Substitutions in a nanobody against a Bacilli N-acetyltransferase

The target was an N-acetyltransferase from Bacilli, possibly a single domain of the protein, and its binding site combined strand residues with nearby loops and helices.

Target sequence: MEFKFVELGGDAFAFRYDENGKMLAEITWTILGDVMVMDHTYVSPDLRGQGVAKKILDRAADYAREQDLKMEPVCSYVVTAFERYKEYEDVKV

Starting nanobody (VHH) sequence: QVQLQESGGGLVQPGGSLRLSCAASGDIFNIYEVGWYRQSPGKQRELVATINYRGSTNHVYSVKGRFTISRENAKNAWYLQMNSLKPEDTGVYYCHAGLDAEEDSWGQGTQVTVSS

Backbone model:
């Protein structure tokens, strides 16, 4: 599963998964200085139960590491994931 | 948790108009997308229209040009403007919120009846 980087306009960005021209998942953020403010995590019902929310968050975390950015968890999924998993400690604000 | 409350349904003659409203409360920042669905007697619930958090809309073919989904961010409310109503538009209309990850929420529904 490969996630594409997308510019949404202004300071807003996403990673998206599309299949046959239909968007099935995305994670979105806005940039504030060196911080990615993580605002939404969307997973289509067609992808339920496949761990896609975790996979797309991991892609965003790798991007943060690559770009030397931190992530502020605003999206409720990201808030929960940052509390549950220690692997995000290096990118947490 | 997100709670949704629909209003604005009623009885209307063919060719008439109604405006449905959906008010959200609770963790409203988590709403990714709002949709209107309808269910006619003896049929499955079907999608009518959606609007996502960035304002992008989609309408099913049977309502294009007649129905318009919209939102008012200041009130945490969404609307379905229904014009040129037909008897086949009769049904219970539900507000649906797609939330973060795989979660969602449904309203209780509001009846729309289009009859002479």
């Amino acid at each position: 599963m490969e996630f594409k980087f997308v510019e949404l306009g202004g300071d807003a960005f996403a990673f998206r998964y599309d299949e046959n021209g239909k968007m099935l998942a995305e994670i979105t953020w806005t940039i504030l200085g060196d911080v990615m403010v993580m605002d939404h995590t969307y997973v289509s019902p067609d992808l339920r139960g496949q761990g896609v929310a975790k996979k797309i968050l991991d892609r965003a975390a790798d991007y943060a590491r690559e770009q030397d950015l931190k992530m502020e968890p605003v999206c409720s999924y990201v808030v929960t994931a940052f509390e549950r998993y220690k692997e995000y400690e290096d990118v947490k604000v | 948790q997100v709670q949704l409350q629909e209003s604005g349904g009623g009885l209307v003659q063919p060719g008439g108009s109604l405006r449905l409203s959906c008010a959200a409360s609770g963790d409203i920042f988590n709403i990714y997308e709002v949709g209107w669905y309808r269910q006619s007697p003896g049929k499955q619930r079907e999608l009518v229209a959606t609007i996502n958090y960035r304002g992008s809309t989609n309408h099913v073919y049977s309502v294009k040009g007649r129905f318009t989904i919209s939102r008012e961010n200041a009130k945490n409310a969404w609307y379905l403007q229904m014009n040129s109503l037909k008897p086949e538009d009769t049904g219970v209309y539900y507000c649906h919120a797609g939330l973060d990850a795989e979660e969602d929420s449904w309203g209780q529904g509001t009846q729309v009846t289009v009859s002479s």

Nothing was measured in a laboratory, so every structure and effect on binding described here is a model's prediction. Residues are numbered sequentially along each chain, without an antibody numbering scheme.

In the starting model, the nanobody used all three of its binding loops. Y32 in CDR1 lay against target M23, E26, H40 and Y42. In CDR2, Y53 met target T28 and H40, while R54 reached target L8. CDR3 ran alongside target T41 and V43, with D100 near target S76, and E102 and D104 at target R48. Each round applied substitutions to the best design so far, called the parent sequence, and was judged against it.

1. D100->H made predicted binding much weaker. In the parent, this CDR3 aspartate rested against target C75 and hydrogen-bonded to the backbone of T41 and to both the backbone and side chain of S76. The histidine variant could not be placed reliably on the target. Lost hydrogen bonds or the bulk of the ring could each have been responsible.

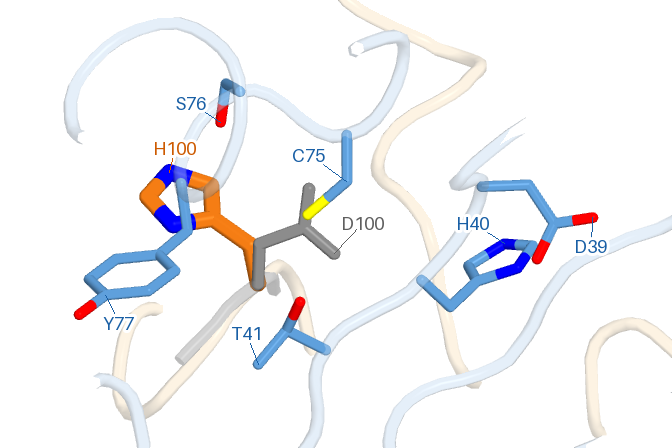
Binder D100->H is shown near target T41, C75 and S76, with the old side chain gray, the new one orange and target residues blue. Throughout, dashed lines are the polar contacts of just the one model drawn; the discussion ignores those that don't recur across predictions.

2. F29->H/Y53->Q gave a far poorer predicted binder. F29 in CDR1 had only grazed target H40, whereas Y53 had leaned on target T28 and H40 and hydrogen-bonded to T28. Glutamine can form hydrogen bonds but offers no flat aromatic face. The variant's position was uncertain, however, and the loss could not be assigned to either substitution.

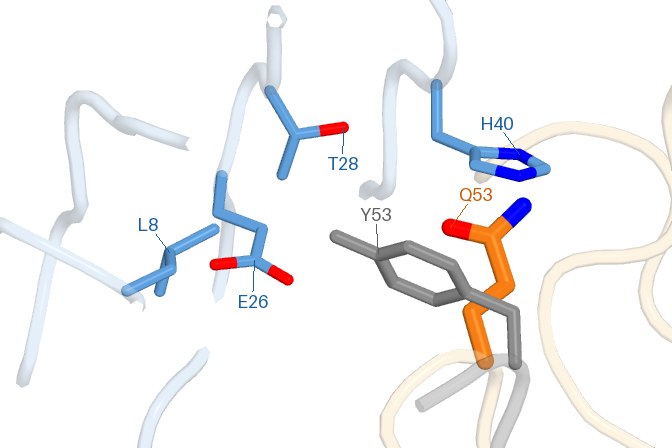
Binder Y53->Q is overlaid on the parent's pose beside target L8, E26, T28 and H40.

3. With R54->H/D100->T, the modelled interface deteriorated sharply. R54 had contacted target L8 and hydrogen-bonded to its backbone, while D100 had bonded to target T41 and S76. Histidine lacks arginine's reach, and threonine puts a branch close to the main chain. Either might have disturbed the fit, but no dependable structure emerged to distinguish them.

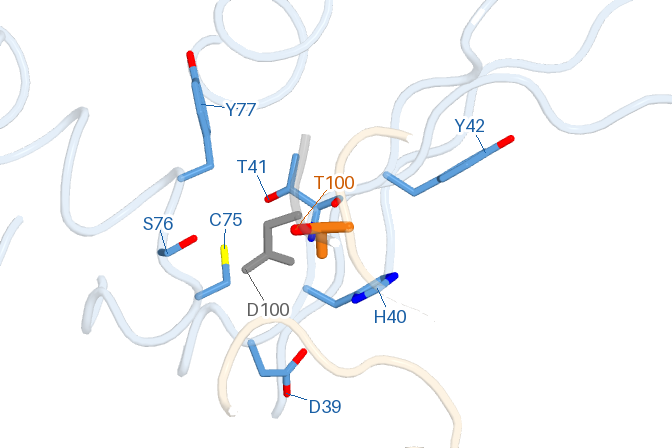
Binder D100->T appears among target T41, C75, S76 and Y77.

4. F29->H/A101->M was far inferior by the score. A101 in CDR3 had paired its backbone with those of target T41 and V43 while nestling against Y77. Such pairing fixes where a side chain points, so a long methionine may have lacked room. This remained an inference, since the binding mode was unresolved and F29, beside target H40, had also changed.

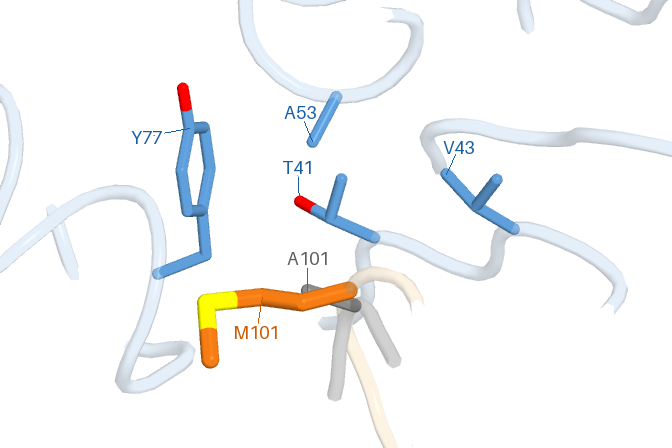
Binder A101->M is drawn with target T41, V43, A53 and Y77.

5. F29->T weakened predicted binding. The phenylalanine had made only glancing contact with target H40, yet with threonine there the nanobody had no well-defined placement. The contacts did not explain this result. One possibility is that a large aromatic side chain here helped to shape CDR1.

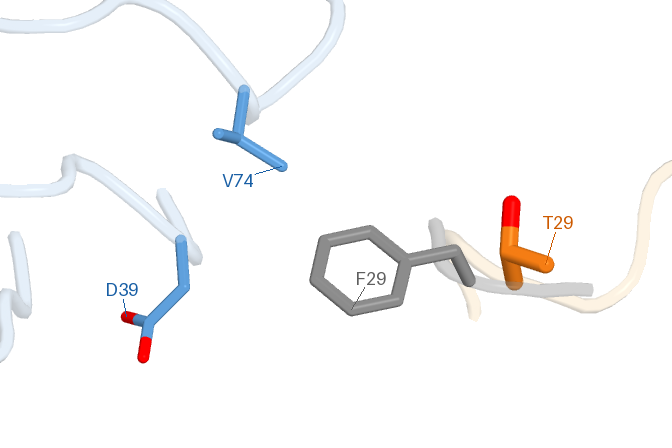
Binder F29->T is shown with target D39 and V74.

6. D100->L produced a much poorer predicted binder, leaving the starting design as the parent sequence. Leucine could not reproduce the aspartate's side-chain hydrogen bonds to target T41 and S76, and the model found no convincing arrangement for the complex. Like histidine and threonine before it, leucine may have had an awkward shape for the space beside target C75.

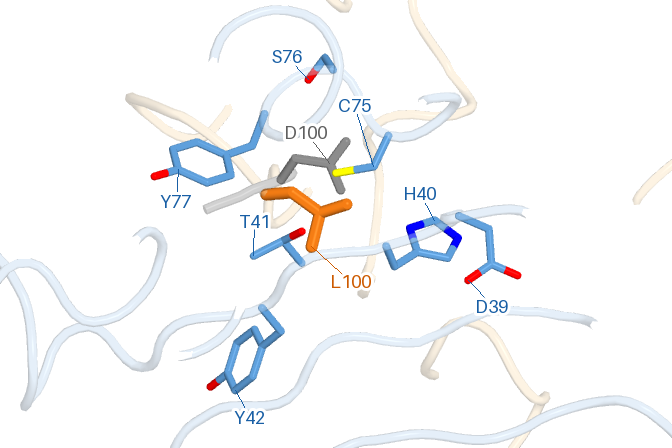
Binder D100->L is superimposed on the parent's pose near target T41, C75, S76 and Y77.

7. F29->Y/G98->A strengthened predicted binding, and both substitutions entered the parent sequence. Y29 brushed target H40 just as phenylalanine had. In CDR3, G98 had lacked any consistent target contact, whereas A98 settled against target Y42. Elsewhere, binder D100 lost its hydrogen bond to the target T41 backbone. A methyl group against an aromatic ring, on a backbone less flexible than glycine's, offered a plausible reason for the gain, although neither substitution was tested alone.

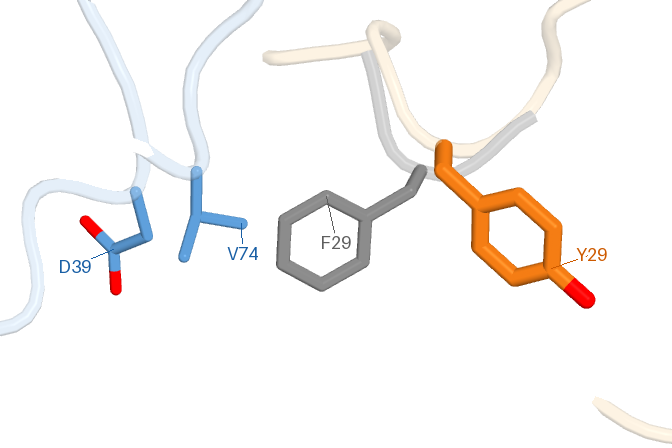
Binder F29->Y is shown alongside target D39 and V74.

8. Y53->I/L99->R was far inferior to the new parent by the score. Isoleucine removed the ring that had met target T28 and H40, along with the hydroxyl available to bond with T28. In CDR3, arginine introduced a long, charged side chain where L99 had skimmed target T41. The resulting complex was too uncertain to show which change mattered more.

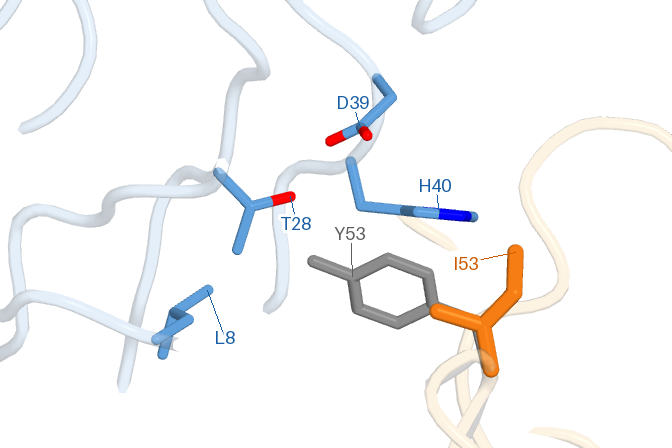
Binder Y53->I is laid onto the parent's pose with target L8, T28, D39 and H40.

9. After Y32->D/D104->Y, predicted binding was much weaker. Y32 had spread across target M23, E26, H40 and Y42 and hydrogen-bonded to E26, while D104 had formed a salt bridge with target R48. Aspartate at 32 would cover less surface and bring a negative charge near E26, and tyrosine at 104 would give up the charge pairing. Both were plausible costs, though the variant yielded no trustworthy geometry.

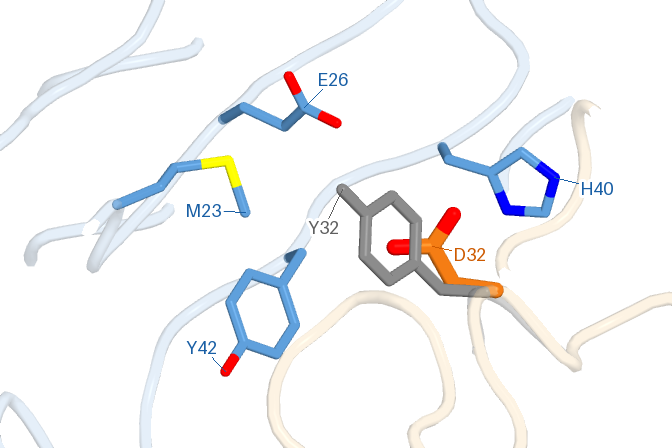
Binder Y32->D is overlaid on the parent's pose among target M23, E26, H40 and Y42.

10. I31->N caused the modelled interface to deteriorate greatly. This CDR1 isoleucine had been only in marginal contact with target H40, so direct contacts did not account for the loss of a reliable placement. Its hydrophobic side chain may have supported the loop in a way that polar asparagine could not.

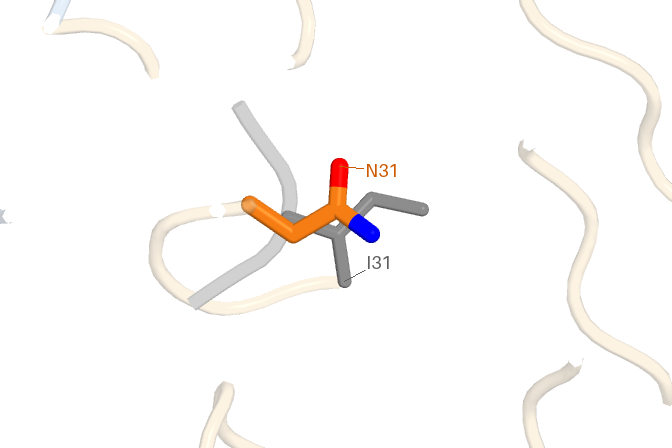
Binder I31->N is shown with no target residue close enough to be drawn.

11. R54->L/E102->Y made the nanobody a far poorer predicted binder. E102 in CDR3 had lain against target V43 and R48, bonding through its own backbone to R48 and also to the backbone of G49. A bulky, neutral ring may have fitted that target loop badly, while leucine at 54 had no side-chain donor for the target L8 backbone. The variant's pose was unsettled, and the two effects could not be separated.

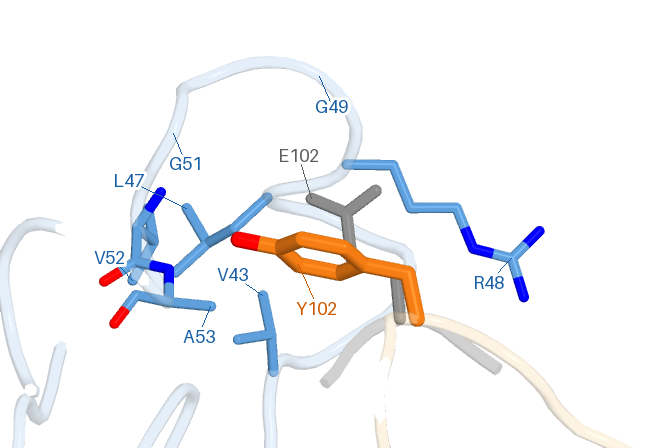
Binder E102->Y is superimposed on the parent's pose beside target V43, R48 and G49.

12. Predicted binding became far weaker with R54->I/A101->I. Isoleucine at 54 could not supply arginine's hydrogen bond to target L8. At 101, its branched side chain might have crowded target Y77 or strained the backbone pairing with T41 and V43. As with methionine in round 4, an accompanying substitution and an uncertain structure left that explanation unproven.

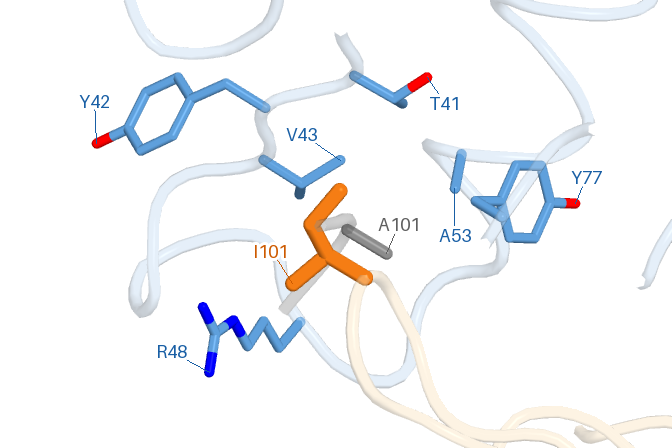
Binder A101->I appears with target T41, V43, R48 and Y77.

13. N30->S/R54->Y proved greatly inferior by the score. N30 in CDR1 had lightly touched target H40 and S76, and serine shortened its polar reach. Tyrosine replaced the flexible, positively charged arginine at target L8 with a rigid ring. No credible new contacts could be read from the model, and neither change could be singled out.

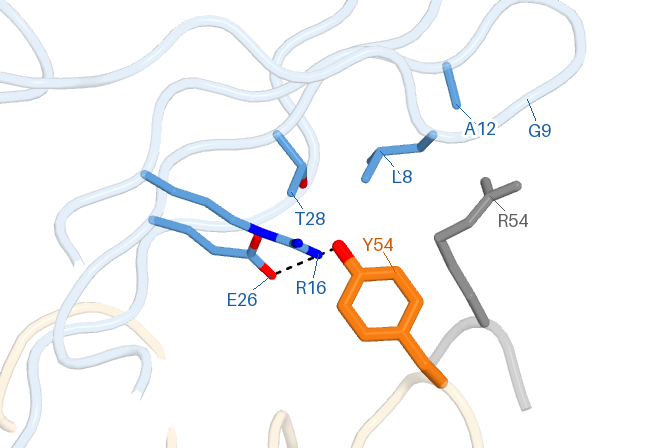
Binder R54->Y is drawn near target L8, G9, A12 and T28.

14. R54->A left predicted binding much weaker. Cutting the side chain back to a methyl group removed the atoms that had lain along target L8 and bonded to its backbone, and the nanobody no longer docked in a dependable way. Because this substitution stood alone, it suggested that arginine itself was important, consistent with the paired rounds that put histidine, leucine, isoleucine or tyrosine there.

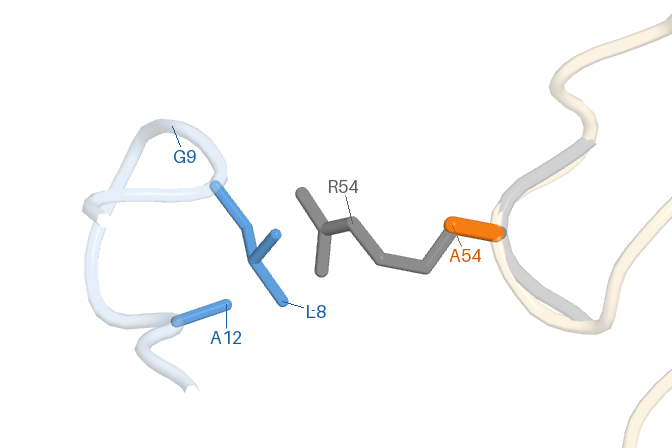
Binder R54->A is laid onto the parent's pose beside target L8, G9 and A12.

15. D100->A made predicted binding much stronger and was carried into the parent sequence. The aspartate had rested on target C75 and bonded to the backbone and side chain of S76, whereas alanine only skimmed target T41, C75, S76 and Y77. The new bonds appeared in CDR1: N30 took over the hydrogen bonding to target S76, and the I31 backbone bonded to target H40. A small, neutral residue may have let CDR1 settle closer while avoiding the cost of burying a charge. Removing the charge seemed insufficient by itself, since histidine and leucine had fared poorly, albeit in the earlier parent.

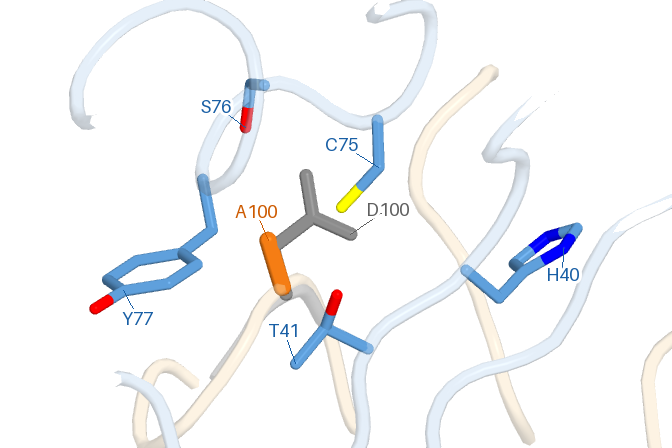
Binder D100->A is shown among target H40, T41, C75, S76 and Y77.

16. With A98->V/A100->H, the modelled interface deteriorated severely, and neither substitution was kept. V98 still lay against target Y42, while H100 pressed against target C75, S76 and Y77 and hydrogen-bonded to S76. However, the bond from the binder's I31 backbone to target H40 disappeared. Extra bulk in CDR3 may have gained local contact at the expense of CDR1, which would agree with round 1, although valine could also have contributed.

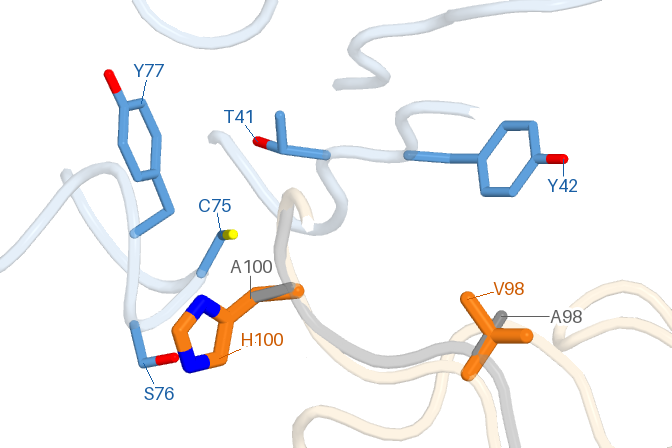
Binder A98->V/A100->H is drawn with target T41, Y42, C75, S76 and Y77.

The best design overall came from round 15 and carried F29->Y/G98->A/D100->A. It was a far better predicted binder than the starting nanobody, and its interface was modelled with confidence.

Final sequence: QVQLQESGGGLVQPGGSLRLSCAASGDIYNIYEVGWYRQSPGKQRELVATINYRGSTNHVYSVKGRFTISRENAKNAWYLQMNSLKPEDTGVYYCHAALAAEEDSWGQGTQVTVSS

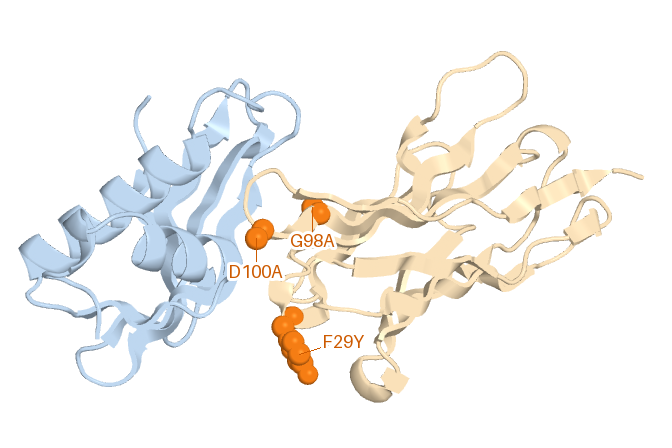
The whole final complex is shown with the target pale blue, the binder pale orange and the side chains from F29->Y/G98->A/D100->A as orange spheres.

Against this target, the predictions favored a CDR3 with small side chains followed by acidic ones. Alanine suited binder position 98, against target Y42, and position 100, beside target C75 and S76. A101 paired its backbone with target T41 and V43, E102 engaged target R48 and G49, and D104 supplied the salt bridge to R48.

In the other loops, the favored design kept the ring and hydroxyl of Y32 at target M23, E26, H40 and Y42, and those of Y53 at target T28 and H40. It also kept a long hydrogen-bond donor, R54, at target L8, a polar N30 at target S76, a hydrophobic I31 whose backbone met target H40, and a large aromatic residue at 29.

The clearest choices to avoid, each tested alone, were histidine or leucine at binder position 100, alanine at 54, asparagine at 31 and, less severely, threonine at 29. Preferences at 30, 32, 53, 98, 101, 102 and 104 were less certain because they rested on modelled contacts and paired substitutions. Overall, the predictions favored preserving the aromatic and charged anchors while keeping positions 98, 100 and 101 small.